Client: The target is the bacterial leucine-responsive regulatory protein, and the binder is a nanobody.
Target sequence: MDSVDWQLLDALQQDSSQSNQSLAERFGLSPATCLRRVRRLREAGWIVREAAILDPERVGALLTAVIEVSLDRQDAGALDAFETRVVAEQAVQQCYRVSPGPDFVLIATVRDMPGYQALAQRLFTTDANVRNVKAFFSVKRAKFDPRVPLPSPSEPSAAASSSRS
Starting nanobody: QVQLVESGGGLVQAEGSLRLSCLVSGDTSDANFMGWYRQAPGKQREFVARIDDFGNTGYADSVRGRFTISKDNSKKTLYLQMGSLQPEDTAVYYCRLMSESNYWGQGTQVTVSS

Predicted starting complex, target first:
Amino acid sequence: MDSVDWQLLDALQQDSSQSNQSLAERFGLSPATCLRRVRRLREAGWIVREAAILDPERVGALLTAVIEVSLDRQDAGALDAFETRVVAEQAVQQCYRVSPGPDFVLIATVRDMPGYQALAQRLFTTDANVRNVKAFFSVKRAKFDPRVPLPSPSEPSAAASSSRS
Amino acid sequence: QVQLVESGGGLVQAEGSLRLSCLVSGDTSDANFMGWYRQAPGKQREFVARIDDFGNTGYADSVRGRFTISKDNSKKTLYLQMGSLQPEDTAVYYCRLMSESNYWGQGTQVTVSS
């Protein structure tokens, strides 16, 4: 990983539909060098997958819930069992194991309140280990941005340092 | 600040029915589930049934089809309708409000004679 690789990752997480020639021109690379670097980054697993970001309003999926879940039993096996069920649900977009406070925070998108009720039945109400659920319903998605902060071009990252061992 | 008071327990013959009630007082705004648990002599307390704010219900396998949980928000009362009772259902039944602070009632005895 060098500063050019970080710049390529940053450009790709902003918009991965750019042509290889456009990327090469932006960063002063030959097209062949740019293609080789980007392929290496994908093959090394720096880019997990590439997907379009849709407008939920146009699709009709309008109800987003932020859900805090607390379990009665909190041992590793109990946490793993609940997590496995949650990540299998298509409506659940994000699942975070958290501390302190609840055991999980979920982000889910459903069509409407009956859709949420069905999800709650499947994930929470039928699971005897679920102690408490607090759902907060989004009234406006002010920001949604999957980009992660990257090291500046002049700073080596802790992740790049650990990859050398 | 939350109090739960169970009633409706007693002695009943096998195949009989009972309806338990749980009167809830205090601030319940932090709770999403209400439920019933039971403890037979010498056994651990076990889950029986729960209901959420949407009316979704969940039941233990041992009671599914025989017991019905419901609530009346205007009366602040949780119910457990128990049908087809068997001696194995003999236990102290506890109402539970499931929130950050976990609230339990004092329990009501149900005894099913053969």
């Amino acid at each position: 990983m060098d500063s050019v690789d970080w710049q390529l990752l940053d450009a790709l997480q902003q918009d991965s539909s750019q042509s290889n020639q456009s990327l090469a021109e932006r960063f002063g690379l030959s097209p062949a060098t740019c293609l080789r670097r980007v392929r290496r980054l994908r093959e090394a697993g720096w880019i997990v997958r590439e997907a379009a970001i849709l407008d939920p309003e146009r699709v009709g999926a309008l109800l987003t819930a932020v859900i805090e879940v607390s379990l009665d039993r909190q041992d590793a096996g109990a946490l793993d069992a609940f997590e496995t069920r949650v990540v299998a649900e298509q409506a659940v977009q994000q699942c975070y194991r958290v501390s302190p406070g609840p055991d999980f925070v979920l982000i889910a998108t459903v069509r409407d309140m009956p859709g949420y009720q069905a999800l709650a039945q499947r994930l929470f109400t039928t699971d005897a280990n679920v102690r408490n659920v607090k759902a907060f319903f989004s009234v406006k998605r002010a920001k949604f941005d999957p980009r992660v902060p990257l090291p500046s071009p002049s700073e080596p990252s802790a992740a790049a340092s650990s990859s050398r061992s | 600040q939350v109090q739960l008071v169970e009633s409706g327990g007693g002695l009943v013959q096998a195949e009989g029915s009972l309806r338990l009630s749980c009167l809830v007082s205090g601030d319940t705004s932090d709770a999403n589930f209400m439920g019933w648990y039971r403890q037979a002599p010498g056994k651990q307390r076990e889950f029986v049934a729960r209901i959420d704010d949407f009316g979704n219900t969940g039941y233990a396998d041992s009671v599914r089809g025989r017991f019905t949980i419901s609530k009346d928000n205007s009366k602040k009362t949780l119910y457990l309708q128990m049908g087809s009772l068997q001696p194995e259902d003999t236990a102290v039944y506890y109402c539970r409000l499931m929130s950050e602070s976990n609230y339990w009632g004092q329990g009501t005895q149900v005894t099913v004679s053969s």
Nobody has measured binding for anything discussed here; the structures and the effects of every change are computed predictions.

Client: Would M98S, counting straight along the chain, be a step backward for this binder?

Consultant: No, a step forward: the mutant is predicted to bind better, and it becomes the parent. Residue 98 sits in the third CDR loop. With Met98 the model finds no reliable placement on the target, so there are no old contacts to compare. With Ser98 it does find one, and the serine rests against the target's Arg131. A plausible reason is size: the small, polar serine may fit where the long, greasy methionine does not.

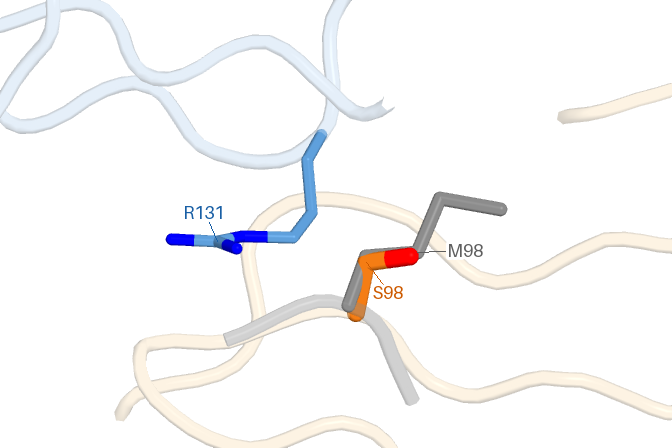
M98S, with the old side chain in gray, the new one in orange and the target's Arg131 in blue. The close-ups each come from a single predicted structure, whose polar contacts are dashed; some don't hold up in repeat predictions, and the text doesn't count them.

Client: I am working through a panel of designs and would really appreciate your view: does D30G, in the first CDR loop, make the binder stick better to the target?

Consultant: No, predicted binding stays roughly where it was, so the parent keeps Asp30. The aspartate has only a marginal contact with the target's Asn132, and the glycine that replaces it has the same. The substitution removes a charge and a whole side chain, but from a spot at the edge of the interface. Probably little changes because that side chain was doing little.

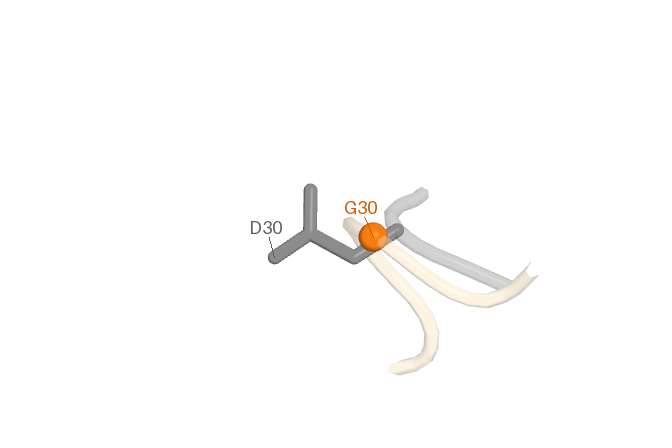
D30G, where no target residue is close enough to be drawn.

Client: If it isn't too much trouble, could you let me know whether T57S, in the second CDR loop, is likely to hurt the interaction with the target?

Consultant: No, the interaction probably stays the same, and the parent is unchanged. Thr57 forms a hydrogen bond to the target's Gln121 through its own backbone, and Ser57 forms the same bond. The substitution trims one methyl group and keeps the hydroxyl. Since the backbone makes the contact, it is no surprise that so mild a side-chain change goes unnoticed.

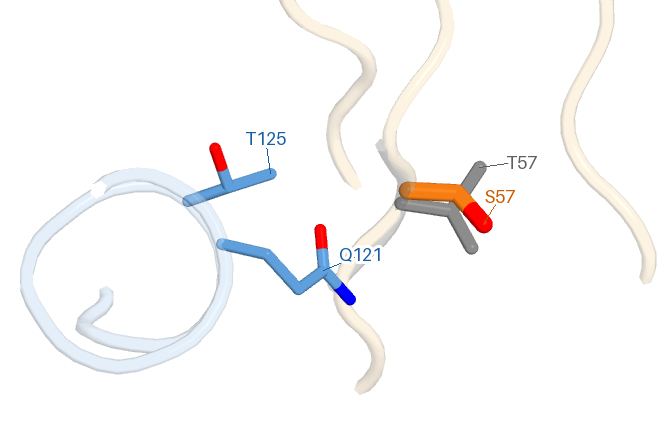
T57S, with the target's Gln121 and Thr125.

Client: Describe the binding consequence of the R50L variant.

Consultant: Decline, and a large one by prediction, so Arg50 stays. This residue belongs to the second CDR loop. Its side chain hydrogen-bonds to the backbone of three target residues, Phe124, Asp127 and Val130, and also lies against the target's Thr125. With leucine, the model can no longer place the binder reliably. Leucine is uncharged and cannot form hydrogen bonds through its side chain, which probably explains much of the loss.

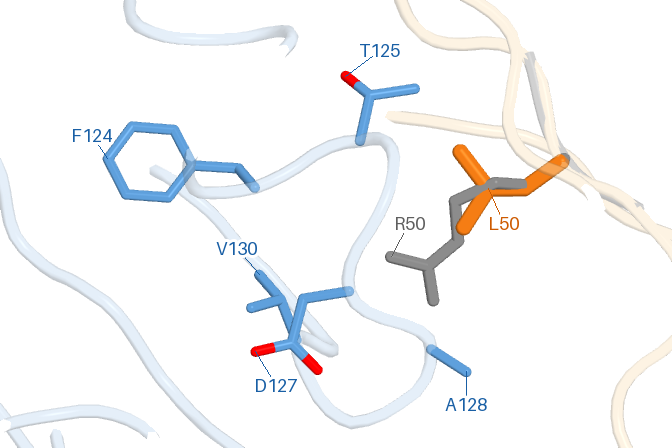
R50L, laid onto the earlier design's pose, with the target's Phe124, Thr125, Asp127, Ala128 and Val130.

Client: Would R50E and S98Q, made together, be a step backward for this binder?

Consultant: Yes, predicted binding worsens, and by a wide margin. The parent keeps Arg50, with its hydrogen bonds to the target's backbone, and Ser98, with its contact on the target's Arg131. In the double mutant neither set of contacts can be relied on, because no trustworthy placement remains. Glutamate reverses the charge at position 50, which is a likely source of trouble. Glutamine is also bulkier than serine, though, and this mutant cannot divide the blame between them.

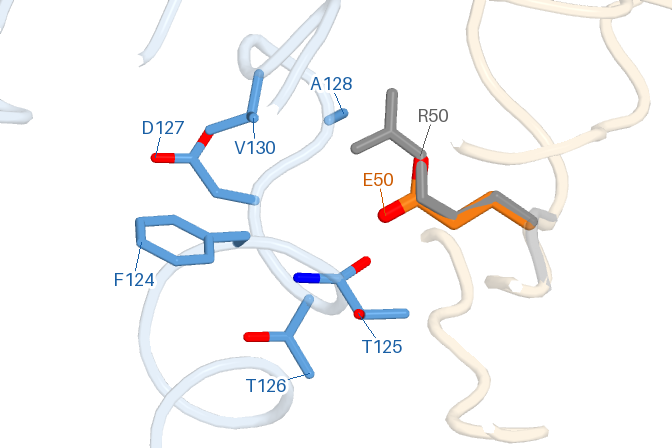
R50E, laid onto the earlier design's pose, with the target's Phe124, Thr125, Thr126, Asp127, Ala128 and Val130.

Client: I am working through a panel of designs and would really appreciate your view: do D52Y and N102G together make the binder stick better to the target?

Consultant: No, the pair is predicted to make binding much worse, and the parent stands. Asp52, in the second CDR loop, hydrogen-bonds to the target's Thr125 and rests against it. Asn102, in the third, lies against the target's Arg131. The mutant has no dependable pose. Tyrosine replaces a compact acid with a large ring, while glycine leaves no side chain to touch Arg131. Either loss could matter, and the result does not say which does.

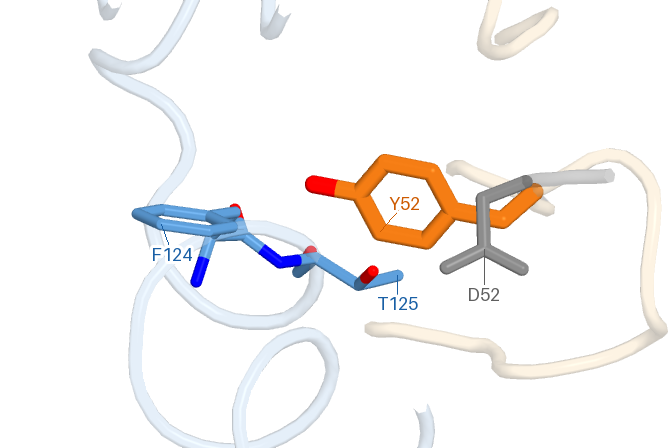
D52Y, laid onto the earlier design's pose, with the target's Phe124 and Thr125.

Client: If it isn't too much trouble, could you let me know whether S98R is likely to hurt the interaction with the target?

Consultant: Yes, it likely hurts it, and badly, so Ser98 is retained. In the parent this serine sits against the target's Arg131. With arginine there, the predicted placement is no longer reliable. Size is the simplest explanation, as arginine is far larger than serine, and methionine, also large, did poorly here too. Putting a second positive charge near Arg131 may add to the problem.

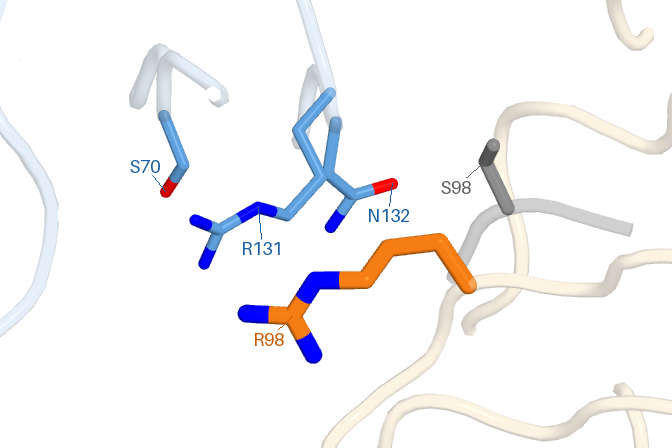
S98R, with the target's Ser70, Arg131 and Asn132.

Client: Describe the binding consequence of the R50F variant.

Consultant: Decline, again predicted to be large, and the parent holds on to Arg50. The arginine's hydrogen bonds to the backbone of the target's Phe124, Asp127 and Val130 have no counterpart in the mutant, for which the model offers no reliable pose. Phenylalanine has bulk and an aromatic ring, but no charge and no hydrogen-bonding group in its side chain. Leucine, glutamate and phenylalanine have now all appeared in failing mutants here. What they share is the lack of arginine's positive charge.

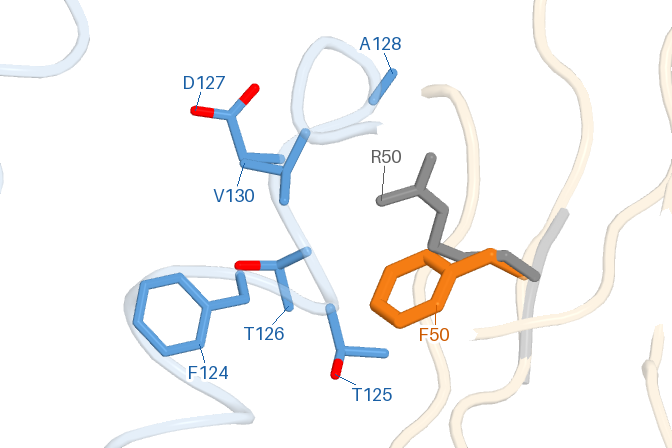
R50F, laid onto the earlier design's pose, with the target's Phe124, Thr125, Thr126, Asp127, Ala128 and Val130.

Client: Would G58Y, in the second CDR loop, be a step backward for this binder?

Consultant: No, more like standing still in the predictions, and the parent keeps Gly58. The glycine only grazes the target's Thr125 and Thr126. Tyrosine lies against both, and its side chain adds a hydrogen bond to the backbone of Thr126. Elsewhere in the loop, however, Phe54 loses its contact with the target's Met113, and Asn56 loses both its hydrogen bond to the backbone of Gln117 and its packing against Thr125. The gains and losses may simply offset each other.

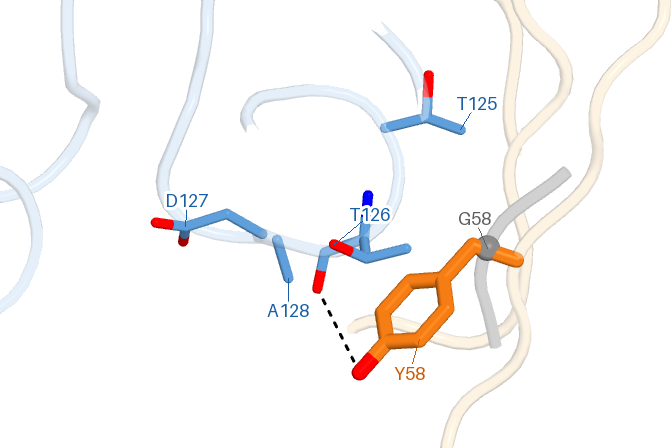
G58Y, with the target's Thr125, Thr126, Asp127 and Ala128.

Client: I am working through a panel of designs and would really appreciate your view: does S99G, in the third CDR loop, make the binder stick better to the target?

Consultant: Yes, it is predicted to improve binding, and the mutant becomes the parent. Ser99 makes only slight contact with the target's Arg131 and Asn132. Gly99 forms a hydrogen bond to Arg131 through its backbone. Two neighbors gain as well: the Ser98 side chain now bonds to the backbone of Arg131, and the Arg50 side chain to the backbone of Thr125. Losing the side chain at 99 may let the loop sit closer to the target.

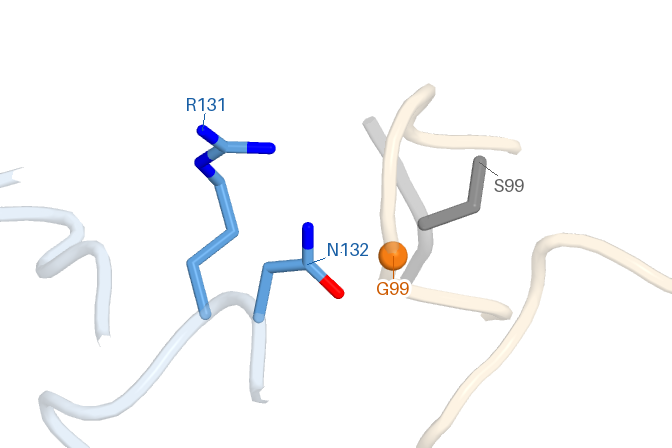
S99G, with the target's Arg131 and Asn132.

Client: If it isn't too much trouble, could you let me know whether D30G, now tried beside Gly99, is likely to hurt the interaction with the target?

Consultant: No, the interaction probably stays the same, and the parent keeps Asp30. In this parent the aspartate has no steady contact with the target, and the glycine merely brushes the target's Asn132. Two contacts fade elsewhere: Phe54 on Met113, and the packing of Ser98 on Arg131. Those losses might suggest a weaker binder, yet the predicted ranking hardly moves, and the contacts do not explain why.

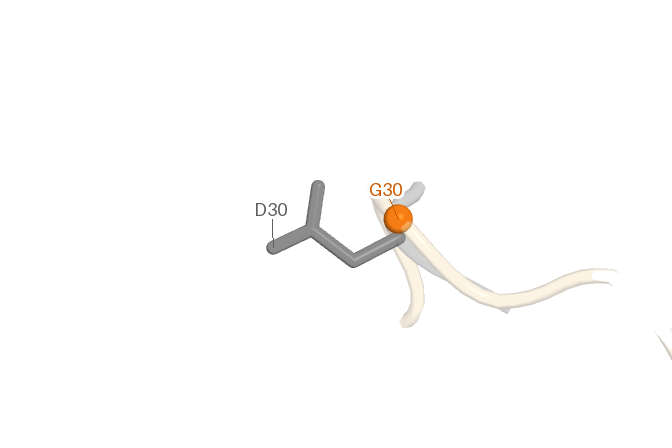
D30G in the parent carrying Gly99, where no target residue is close enough to be drawn.

Client: Describe the binding consequence of the R50L variant, now that the parent has Gly99.

Consultant: Decline, and once more the predicted drop is large. Arg50 remains in the parent, where its side chain now hydrogen-bonds to the backbone of four target residues: Phe124, Thr125, Asp127 and Val130. The leucine mutant has no reliable placement. The better third loop does not rescue it, which fits the idea that an uncharged, purely greasy side chain cannot stand in for arginine.

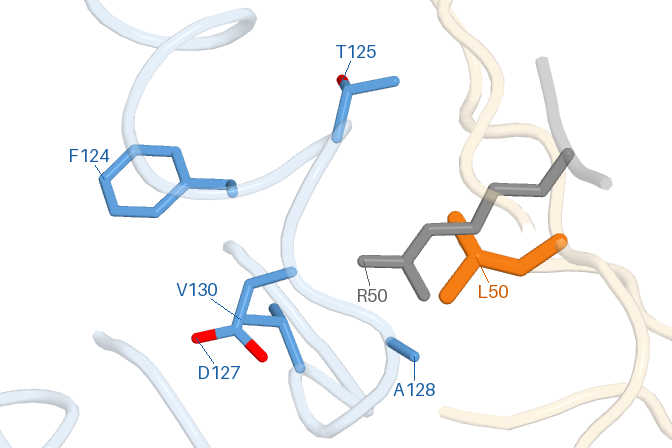
R50L in the parent carrying Gly99, with the target's Phe124, Thr125, Asp127, Ala128 and Val130.

Client: Would F33V and D52E, made together, be a step backward for this binder?

Consultant: Yes, binding is predicted to worsen greatly, so the parent is kept. Phe33, in the first CDR loop, packs against five target residues: Phe124, Thr125, Val130, Arg131 and Val133. Asp52 hydrogen-bonds to the target's Thr125. The double mutant loses its dependable pose. Valine is greasy but much smaller than phenylalanine and has no ring, so it probably covers less of that surface. Glutamate keeps the charge of aspartate on a longer side chain, and its share of the damage is unknown.

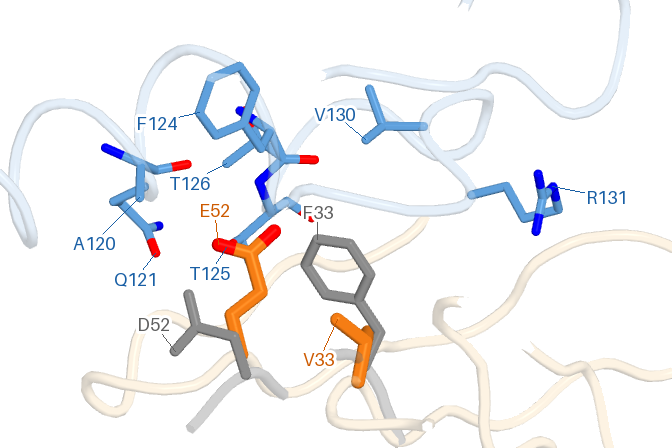
F33V and D52E, laid onto the earlier design's pose, with the target's Ala120, Gln121, Phe124, Thr125, Thr126, Val130 and Arg131.

Client: I am working through a panel of designs and would really appreciate your view: do D30G and N32S together make the binder stick better to the target?

Consultant: Yes, the pair is predicted to improve binding, and this mutant becomes the parent. Asn32, in the first CDR loop, packs on the target's Val133 and hydrogen-bonds to its backbone. Ser32 keeps that bond, and adds a hydrogen bond to Asn132 and packing against it. Arg50 also gains contact with Ala128, and Gly99 a backbone-to-backbone bond with Arg131, while Ser98 loses its packing there. D30G alone changed little, twice, so N32S probably matters more, perhaps because serine is smaller.

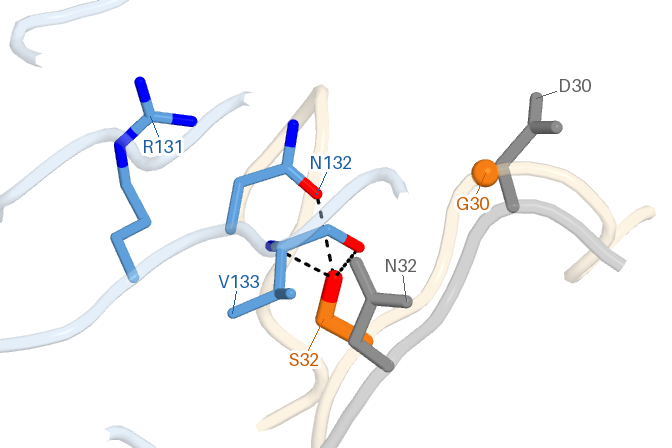
D30G and N32S, with the target's Arg131, Asn132 and Val133.

Client: If it isn't too much trouble, could you let me know whether G30D, which restores the original aspartate beside Ser32, is likely to hurt the interaction with the target?

Consultant: No, the interaction probably stays the same, and the parent keeps Gly30. Either residue makes only a faint contact with the target's Asn132. This mutant is informative because it carries Ser32 without Gly30 and is still predicted to bind about as well as the parent. That points to N32S as the main source of the previous gain. Position 30 seems too peripheral for its charge to count for much.

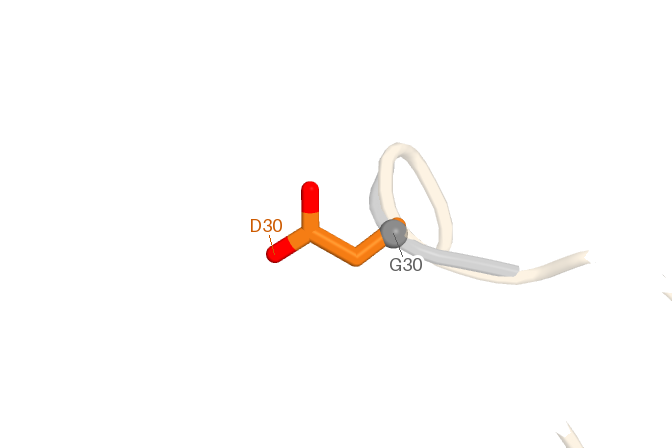
G30D, where no target residue is close enough to be drawn.

Client: Describe the binding consequence of the variant with G58A and E100R.

Consultant: None, as far as the predictions show, and the parent stands. Gly58 barely meets the target's Thr125, whereas Ala58 packs on both Thr125 and Thr126. In the third CDR loop, Glu100 forms a salt bridge with the target's Lys134. Arg100 gives that up and places a like charge near the lysine, though its backbone gains a hydrogen bond to Arg131. The alanine's added contact may offset the lost salt bridge, but the two substitutions were not separated.

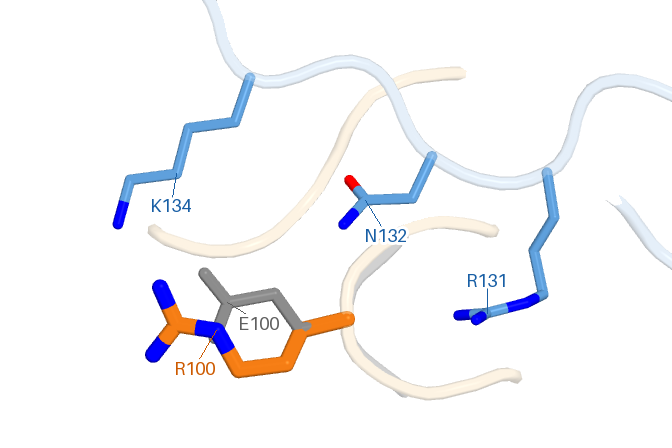
E100R, with the target's Arg131, Asn132 and Lys134.

Client: Which design comes out on top, and what does it teach about this target?

Consultant: The best is the parent as it now stands, with M98S, S99G, D30G and N32S. It is predicted to bind far better than the starting nanobody.
Final sequence: QVQLVESGGGLVQAEGSLRLSCLVSGDTSGASFMGWYRQAPGKQREFVARIDDFGNTGYADSVRGRFTISKDNSKKTLYLQMGSLQPEDTAVYYCRLSGESNYWGQGTQVTVSS

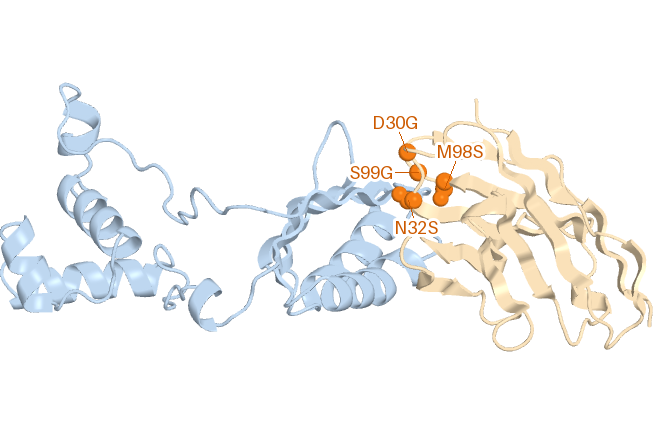
The whole final complex, with the target in pale blue, the binder in pale orange, and the side chains that differ from the start as orange spheres.

Client: So what does this target want from a binder?

Consultant: The predictions favor an arginine at position 50 above all. It reaches the backbone of the target's Phe124, Thr125, Asp127 and Val130, and no replacement tried there keeps a reliable pose. They also favor small residues facing the target's Arg131: serine at 98, where larger side chains are best avoided, and glycine at 99. At 32, a small polar serine that meets Asn132 and Val133 looks better than asparagine.

An aromatic Phe33 against the target's greasy patch, a compact acid at 52 beside Thr125, and Asn102 against Arg131 all look worth keeping. The evidence there is softer, because each was changed only alongside another residue. Phe54 on Met113, Tyr116 and Gln117, and Arg96 paired with Asp72, also belong to the final interface but were never varied.

Positions 30, 57 and 58 appear tolerant, so changes there promise little. Glu100 suits Lys134 by charge, yet its loss went unpunished when G58A came with it, so its importance remains open.